The target is the arginine repressor from Vagococcus.

Target sequence: MKKTNRQALIKQLILQHDIETQDELIELLEDQGVKATQATVSRDIRELSVVKTRAKNGNVKYTIFTQSAVSDEEKLKESVRDSVIKIQQVQFVNVVHTTLGTANVVAAVIDELNYPEIAGTLAGADTIVIFSPDEQAAKKMNQLIADSIV

Starting minibinder sequence: SARLSFERLMAIIRRLKDRASPAQLESVAEIGLRVVRAAAERYGEPEEEFQEFVRQVREQLAEIEAQ

Structure prediction before any mutation:
């Protein structure tokens, strides 16, 4: 089986199952008609950026780590830390107060991250208005941004 | 510029039209137009242009309610 096809199957199995060990992954591959050695699977795991994380039930499982998601979270934390003074929720809206002249930069970072909890932003010189579709979405965004304020 | 803020407000209203109540859309428009006005004042833009933005936002809201 081609490496690309094997790796696609590994991704699919990790998404469909709570897999805790390489032996479990090898067994699931064999169930699909794919024979792979531990050495082969270990290289595939490394190449796919698969890591172990803690699931909600407390067990450790394989997940796929995406570099883009980590970079995006770090971009938000850094932008907030550098420029955001405070955030206040008003119903389905968050009002963000920034240092003078930085509101547009912070708003652009927020827009780039494409949060489903955000319909859009408007920025003045030192203030951002974040529109969410409902109060629960706004509360989630308030907590996320507030946690990044220094 | 005030036009950029206005265009963003129009896009926000459009993204919310199926997810927000008519009262919420009016609140979005009111809050958003305050930001647009502040931008127009900051850049010294004519009041007539701002009033045209207000008219277009109100027309968009009316069109959404007619659907």
């Amino acid at each position: 089986m081609k490496k690309t096809n094997r790796q696609a199957l590994i991704k699919q199995l990790i998404l469909q199952h709570d897999i805790e060990t390489q032996d479990e992954l090898i067994e699931l591959l064999e169930d699909q008609g794919v024979k792979a050695t531990q050495a082969t699977v270990s290289r595939d795991i490394r190449e796919l950026s698969v890591v172990k994380t803690r699931a909600k039930n407390g067990n450790v499982k394989y997940t796929i780590f995406t570099q883009s998601a980590v970079s995006d979270e770090e971009k938000l934390k850094e932008s907030v830390r550098d420029s955001v003074i405070k955030i206040q929720q008003v119903q389905f809206v968050n009002v963000v107060h920034t240092t003078l002249g930085t509101a547009n930069v912070v708003a652009a970072v927020i827009d780039e991250l494409n949060y489903p909890e955000i319909a859009g932003t408007l920025a003045g010189a030192d203030t951002i208005v974040i529109f969410s579709p409902d109060e629960q979405a706004a509360k989630k965004m308030n907590q996320l941004i507030a946690d990044s304020i220094v | 510029s005030a036009r950029l803020s206005f265009e963003r407000l129009m896009a926000i209203i459009r993204r919310l039209k199926d997810r927000a109540s008519p009262a919420q859309l009016e609140s979005v428009a009111e809050i958003g137009l305050r930001v647009v006005r502040a931008a127009a004042e900051r850049y010294g833009e004519p009041e007539e242009e701002f009033q045209e933005f207000v008219r277009q936002v109100r027309e968009q809201l009316a069109e959404i309610e007619a659907q």

All structures and effects here are computed, not measured, with each outcome drawn from comparing predicted interfaces.

## Design 1

The binder's R19 grazes the target's P133, while V28 rests against the target's F92 and F131. What does R19I+V28A do?

Prediction: The pair is predicted to weaken binding greatly, and no reliable pose emerges. Alanine may be too small to fill the space beside the two aromatic rings, but its effect cannot be separated from that of R19I. The starting design remains the current lead.

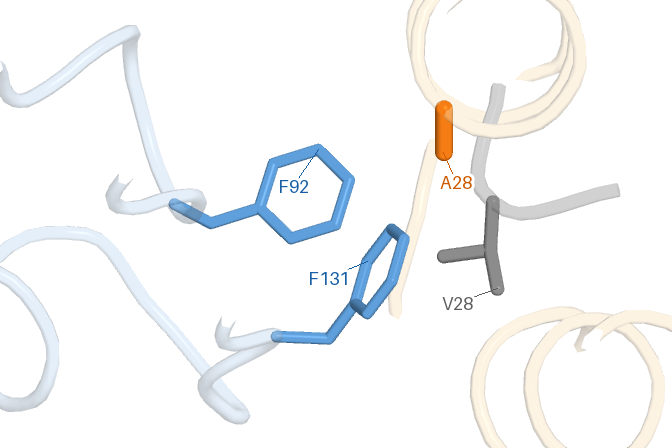
V28A beside the target's F92 and F131, with the old side chain gray, the new one orange and target residues blue. The close-ups each come from a single predicted structure, whose polar contacts are dashed; only those that persist from model to model count as bonds in the text.

## Design 2

G32, in the binder's second helix, lies just within reach of the target's L122 and F131. How does G32D fare?

Prediction: The predicted effect is strongly negative, and the swap is dropped. The binder has no dependable placement. Aspartate probably brings both bulk and charge into a tight, nonpolar space where glycine needs almost no room.

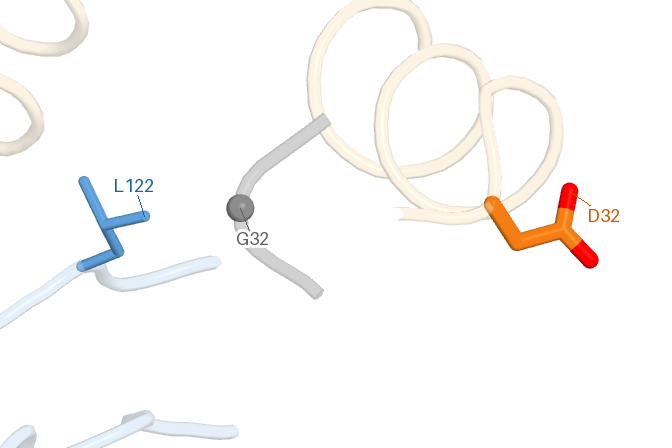
G32D near the target's L122, with the variant laid onto the earlier design's pose.

## Design 3

The binder's V28 sits against the target's F92 and F131. What happens with V28Y?

Prediction: This swap is predicted to impair binding and is discarded. Tyrosine keeps both contacts and reaches the target's V93, but the binder's I31 loses touch with F131. The large ring may disturb its neighbour's fit, so an added contact need not mean a better interface.

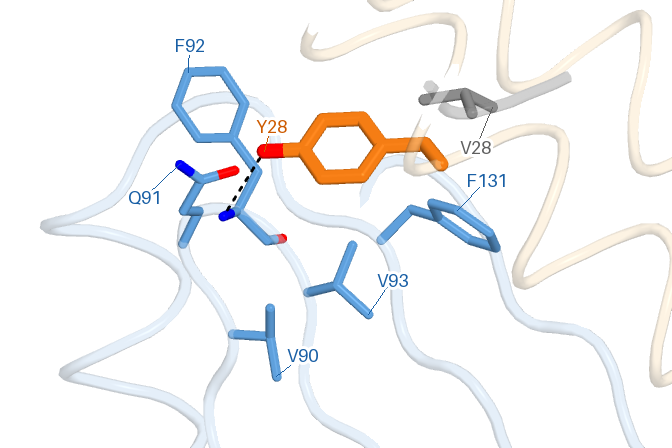
V28Y among the target's V90, Q91, F92, V93 and F131.

## Design 4

The binder's R8 forms a salt bridge with the target's D111, hydrogen-bonds to T121, including its backbone, and leans on L122. V28 meets the target's F92 and F131. What follows from R8N+V28L?

Prediction: Binding is predicted to weaken sharply, with no trustworthy pose, so neither swap is kept. Asparagine lacks the charge and reach that arginine's polar network probably requires. Leucine could also fit poorly at position 28, and the two effects are not separable.

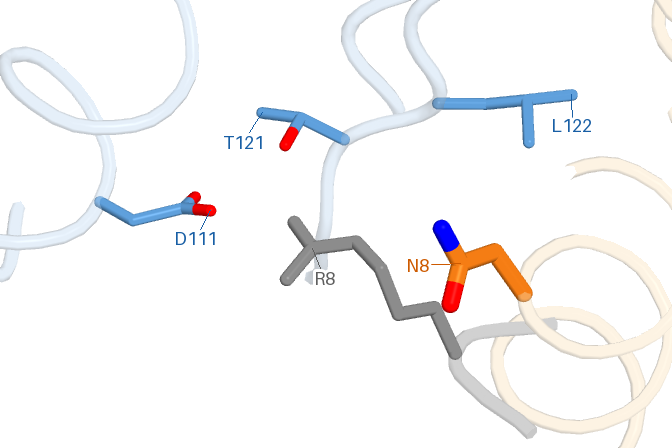
R8N with the target's D111, T121 and L122.

## Design 5

In the binder's first helix, R15 hydrogen-bonds to the backbone of the target's A119, and L16 nestles against A119 and P133. What is the effect of R15E+L16I?

Prediction: The predicted effect is heavily negative, the pose is uncertain, and the current lead stands. Glutamate cannot donate a hydrogen bond as arginine does, and isoleucine branches closer to the backbone than leucine. Either change could be responsible.

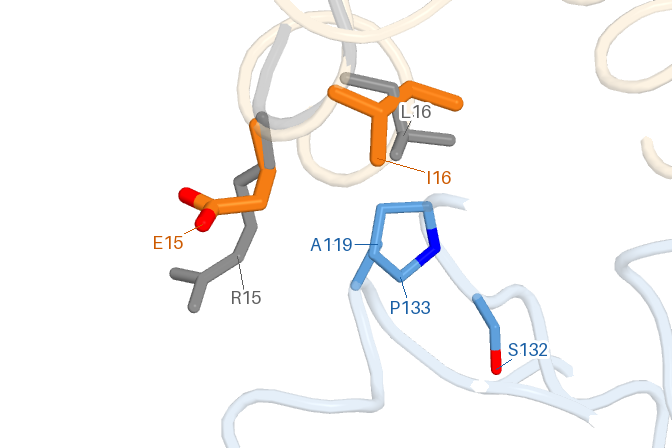
R15E+L16I near the target's A119, S132 and P133, with the variant laid onto the earlier design's pose.

## Design 6

The binder's R15 donates a hydrogen bond to the backbone of the target's A119. How does R15Y compare?

Prediction: Tyrosine is predicted to weaken binding, and arginine stays. No reliable pose is available to explain why, but a rigid ring may be unable to reach the backbone carbonyl as flexible arginine does.

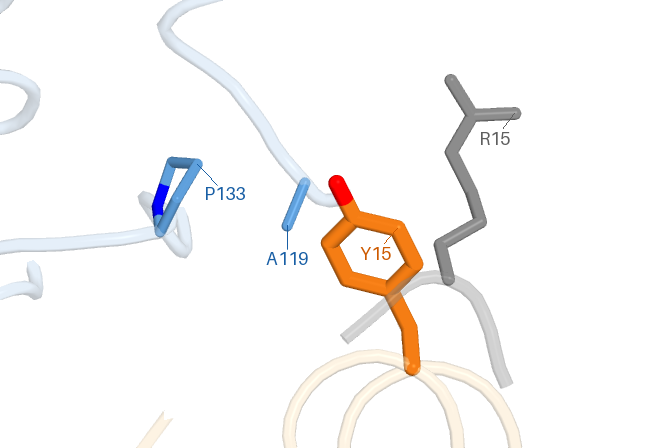
R15Y beside the target's A119 and P133.

## Design 7

Neither A39, in the binder's second helix, nor E59, in its third, makes steady contact with the target. What does A39E+E59A do?

Prediction: The pair is predicted to strengthen binding, and this design becomes the current lead. E39 brushes the target's A123, G124 and A125, and the binder's I12 gains contact with A119. A59 still has no steady partner. Glutamate's reach toward the target's loop is a plausible reason, though neither swap is tested alone.

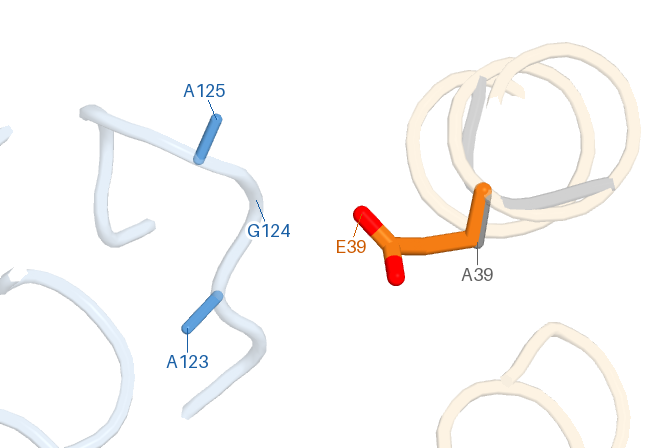
A39E near the target's A123, G124 and A125, with the old binder laid onto the new pose.

## Design 8

A20, in the loop between the binder's first two helices, has no steady target contact. What comes of A20L?

Prediction: Leucine is predicted to improve binding and joins the current lead. It settles against the target's F92, probably covering nonpolar surface that alanine cannot reach. The binder's E39 now also presses on G124 and hydrogen-bonds to the A125 backbone, while I12 loses its contact with A119 and S27 its contact with F92.

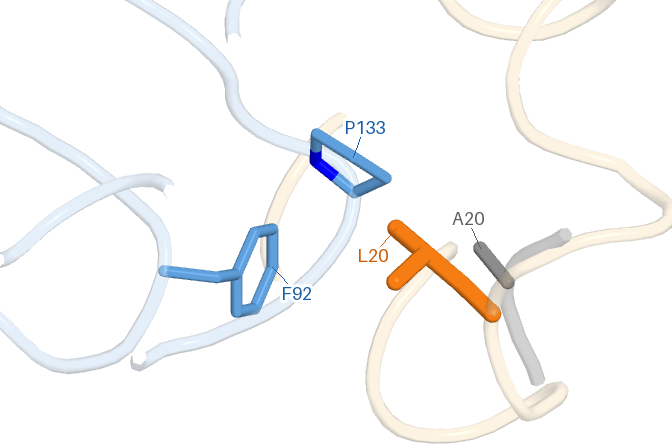
A20L with the target's F92 and P133.

## Design 9

The binder's Q24 lies against the target's F92. What does Q24E change?

Prediction: Predicted binding is essentially unchanged, so the current lead keeps glutamine. Glutamate touches F92 too. The side chains are similar in shape, which suggests that this contact depends more on their shared carbon stem than on the polar tip.

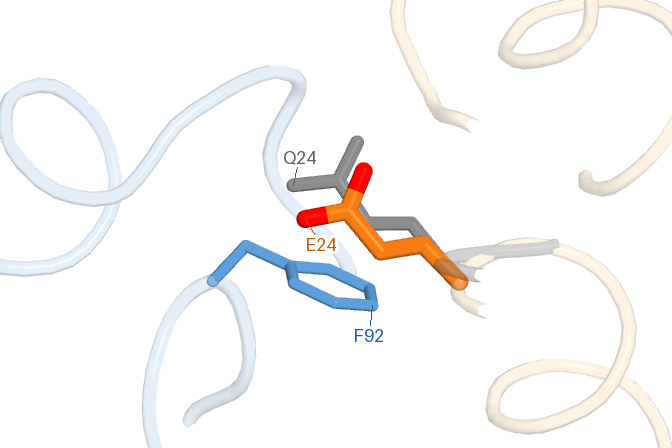
Q24E beside the target's F92.

## Design 10

S5, early in the binder's first helix, only skims the target's L122 and A123. How does S5Q fare?

Prediction: The predicted effect is positive, and Q5 is carried forward. Glutamine hydrogen-bonds to the backbone of A123, which serine is probably too short to reach. The gain comes even though the binder's E39 loses its hydrogen bond to A125.

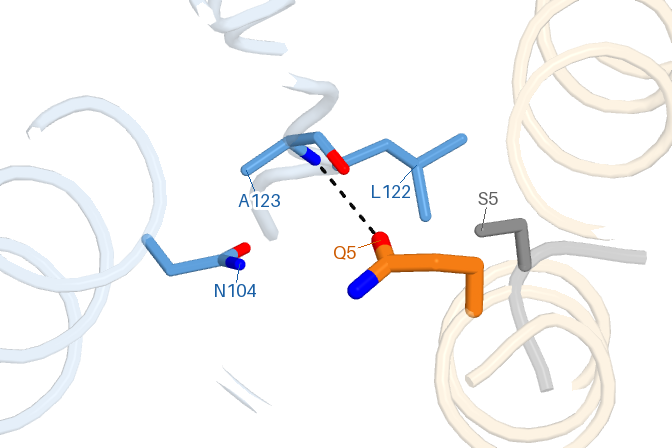
S5Q near the target's N104, L122 and A123.

## Design 11

The binder's E39 now makes only light contact with the target's A123, G124 and A125. What happens with E39Y?

Prediction: Binding is predicted to weaken, so E39 is retained. Tyrosine merely grazes the target's N104, A123 and G124, and the binder's I12 loses a contact with T121. The ring may nudge the binder without finding a snug site, although such light contacts explain little.

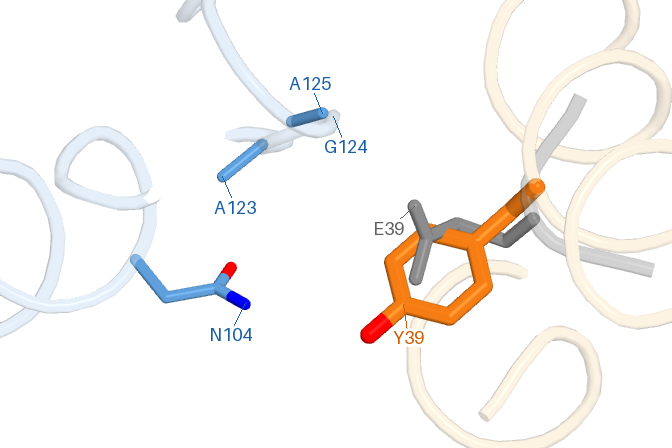
E39Y with the target's N104, A123, G124 and A125.

## Design 12

The binder's Q5 hydrogen-bonds to the backbone of the target's A123, and V35 rests on L122. What is the effect of Q5L+V35L?

Prediction: Together they are predicted to impair binding severely, and both are dropped. L5 cannot form the hydrogen bond and only brushes L122 and A123. L35 keeps L122 and adds the target's T127 and V129, but the binder's R15 no longer lies against A119, nor L16 against P133. The missing bond, a shift caused by extra bulk, or both may be to blame.

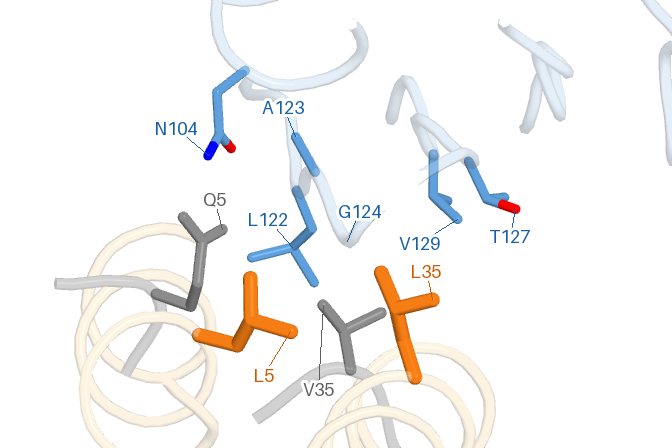
Q5L+V35L among the target's N104, L122, A123, G124, T127 and V129.

## Design 13

The binder's Q5 reaches the backbone of the target's A123 with a hydrogen bond. How does Q5N compare?

Prediction: The predicted effect is about neutral, and Q5 stays. Asparagine preserves the bond and also contacts L122, while the binder's I12 and R15 lose their packing against T121 and A119, respectively. An amide of either length seems to serve here.

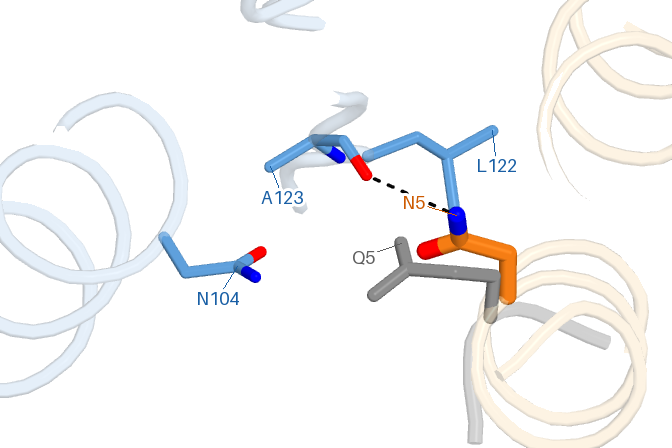
Q5N near the target's N104, L122 and A123.

## Design 14

L9, in the binder's first helix, sits against the target's L122. What does L9I do?

Prediction: The swap is predicted to impair binding and is not adopted. Isoleucine still touches L122, but the binder's Q5 loses its hydrogen bond to A123, I12 parts from T121, and V35 parts from L122. Moving the branch closer to the backbone probably alters how both helices sit on the target.

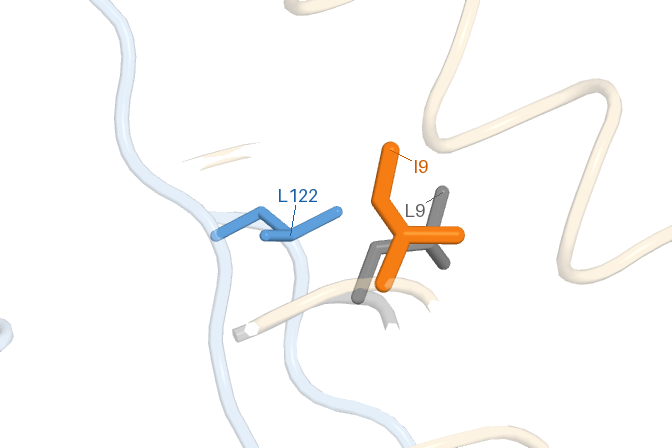
L9I beside the target's L122.

## Design 15

The binder's R15 both lies against the target's A119 and hydrogen-bonds to its backbone, while Q24 contacts F92. What follows from R15A+Q24L?

Prediction: A large negative effect is predicted, leaving the current lead in place. A15 hardly reaches A119 and loses the hydrogen bond, and L24 only skims the target's Q91 and F92. Losing arginine is a likely contributor, consistent with R15Y, but Q24L may share the responsibility.

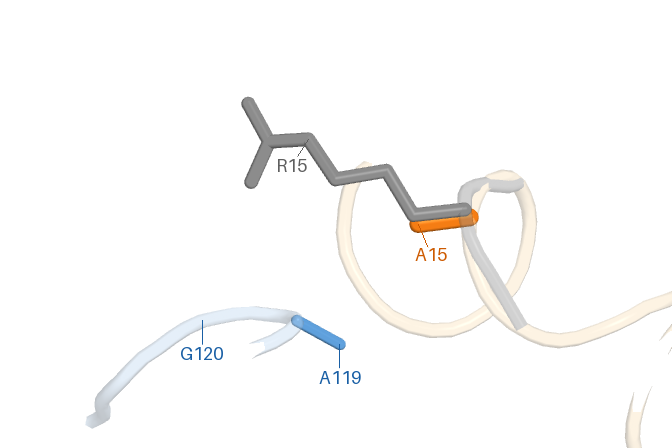
R15A near the target's A119 and G120.

## Design 16

E7 is in the binder's first helix and has no steady target contact. What comes of E7N?

Prediction: No clear change in binding is predicted, and E7 is kept. Asparagine finds no steady partner either, so the charge at this position probably matters little to the interface.

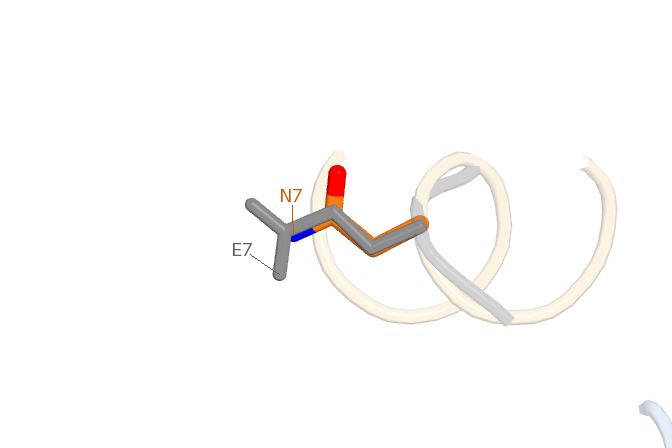
E7N, with no target residue close enough to be drawn.

## Design 17

The binder's L16 fits against the target's A119 and P133. How does L16F fare?

Prediction: Phenylalanine is predicted to weaken binding markedly, so leucine remains. The ring touches the same residues, but the binder's I12 loses contact with T121 and R15 stops packing against A119. The bulkier side chain may prop the first helix away from the target.

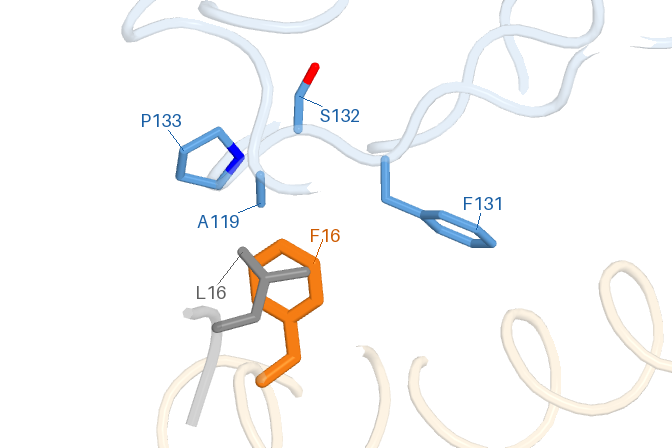
L16F among the target's A119, F131, S132 and P133.

## What the target wants

The best design overall is design 10, which carries S5Q+A20L+A39E+E59A. It has a confidently modelled interface and is predicted to bind far better than the starting design.

Final sequence: SARLQFERLMAIIRRLKDRLSPAQLESVAEIGLRVVRAEAERYGEPEEEFQEFVRQVRAQLAEIEAQ

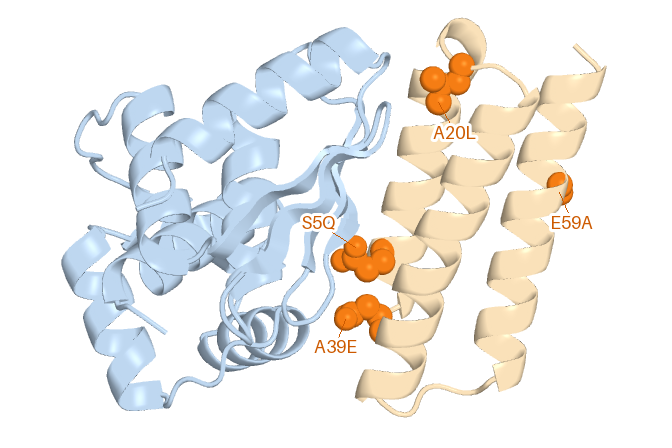
The whole final complex, with the target pale blue, the binder pale orange and the side chains that differ from the start as orange spheres.

The predictions favor a closely fitted nonpolar core. The binder's L9, I12 and V35 gather on the target's L122, with I12 also meeting G120, T121 and F131. V28 and I31 cover F131, L16 meets A119 and P133, and L20 joins Q24 and V28 on F92.

Around that core, they favor polar side chains that reach the target's backbone: glutamine or asparagine at binder position 5 for A123, R8 for T121, and R15 for A119. R8 also forms a salt bridge with the target's D111, and R19 forms one with D134 in the final model, though neither arginine is swapped alone. Near the target's A125, where the binder's R42 rests, glutamate is preferred to tyrosine at position 39. Binder position 7 tolerates asparagine, and position 24 glutamate.

The predictions argue against aromatic rings at binder positions 15, 16, 28 and 39, aspartate in place of G32, and even the modest reshaping of L9 to isoleucine. They favor lengthening side chains that fall short of the target, as at positions 5 and 20, while preserving the shapes of those that already fit.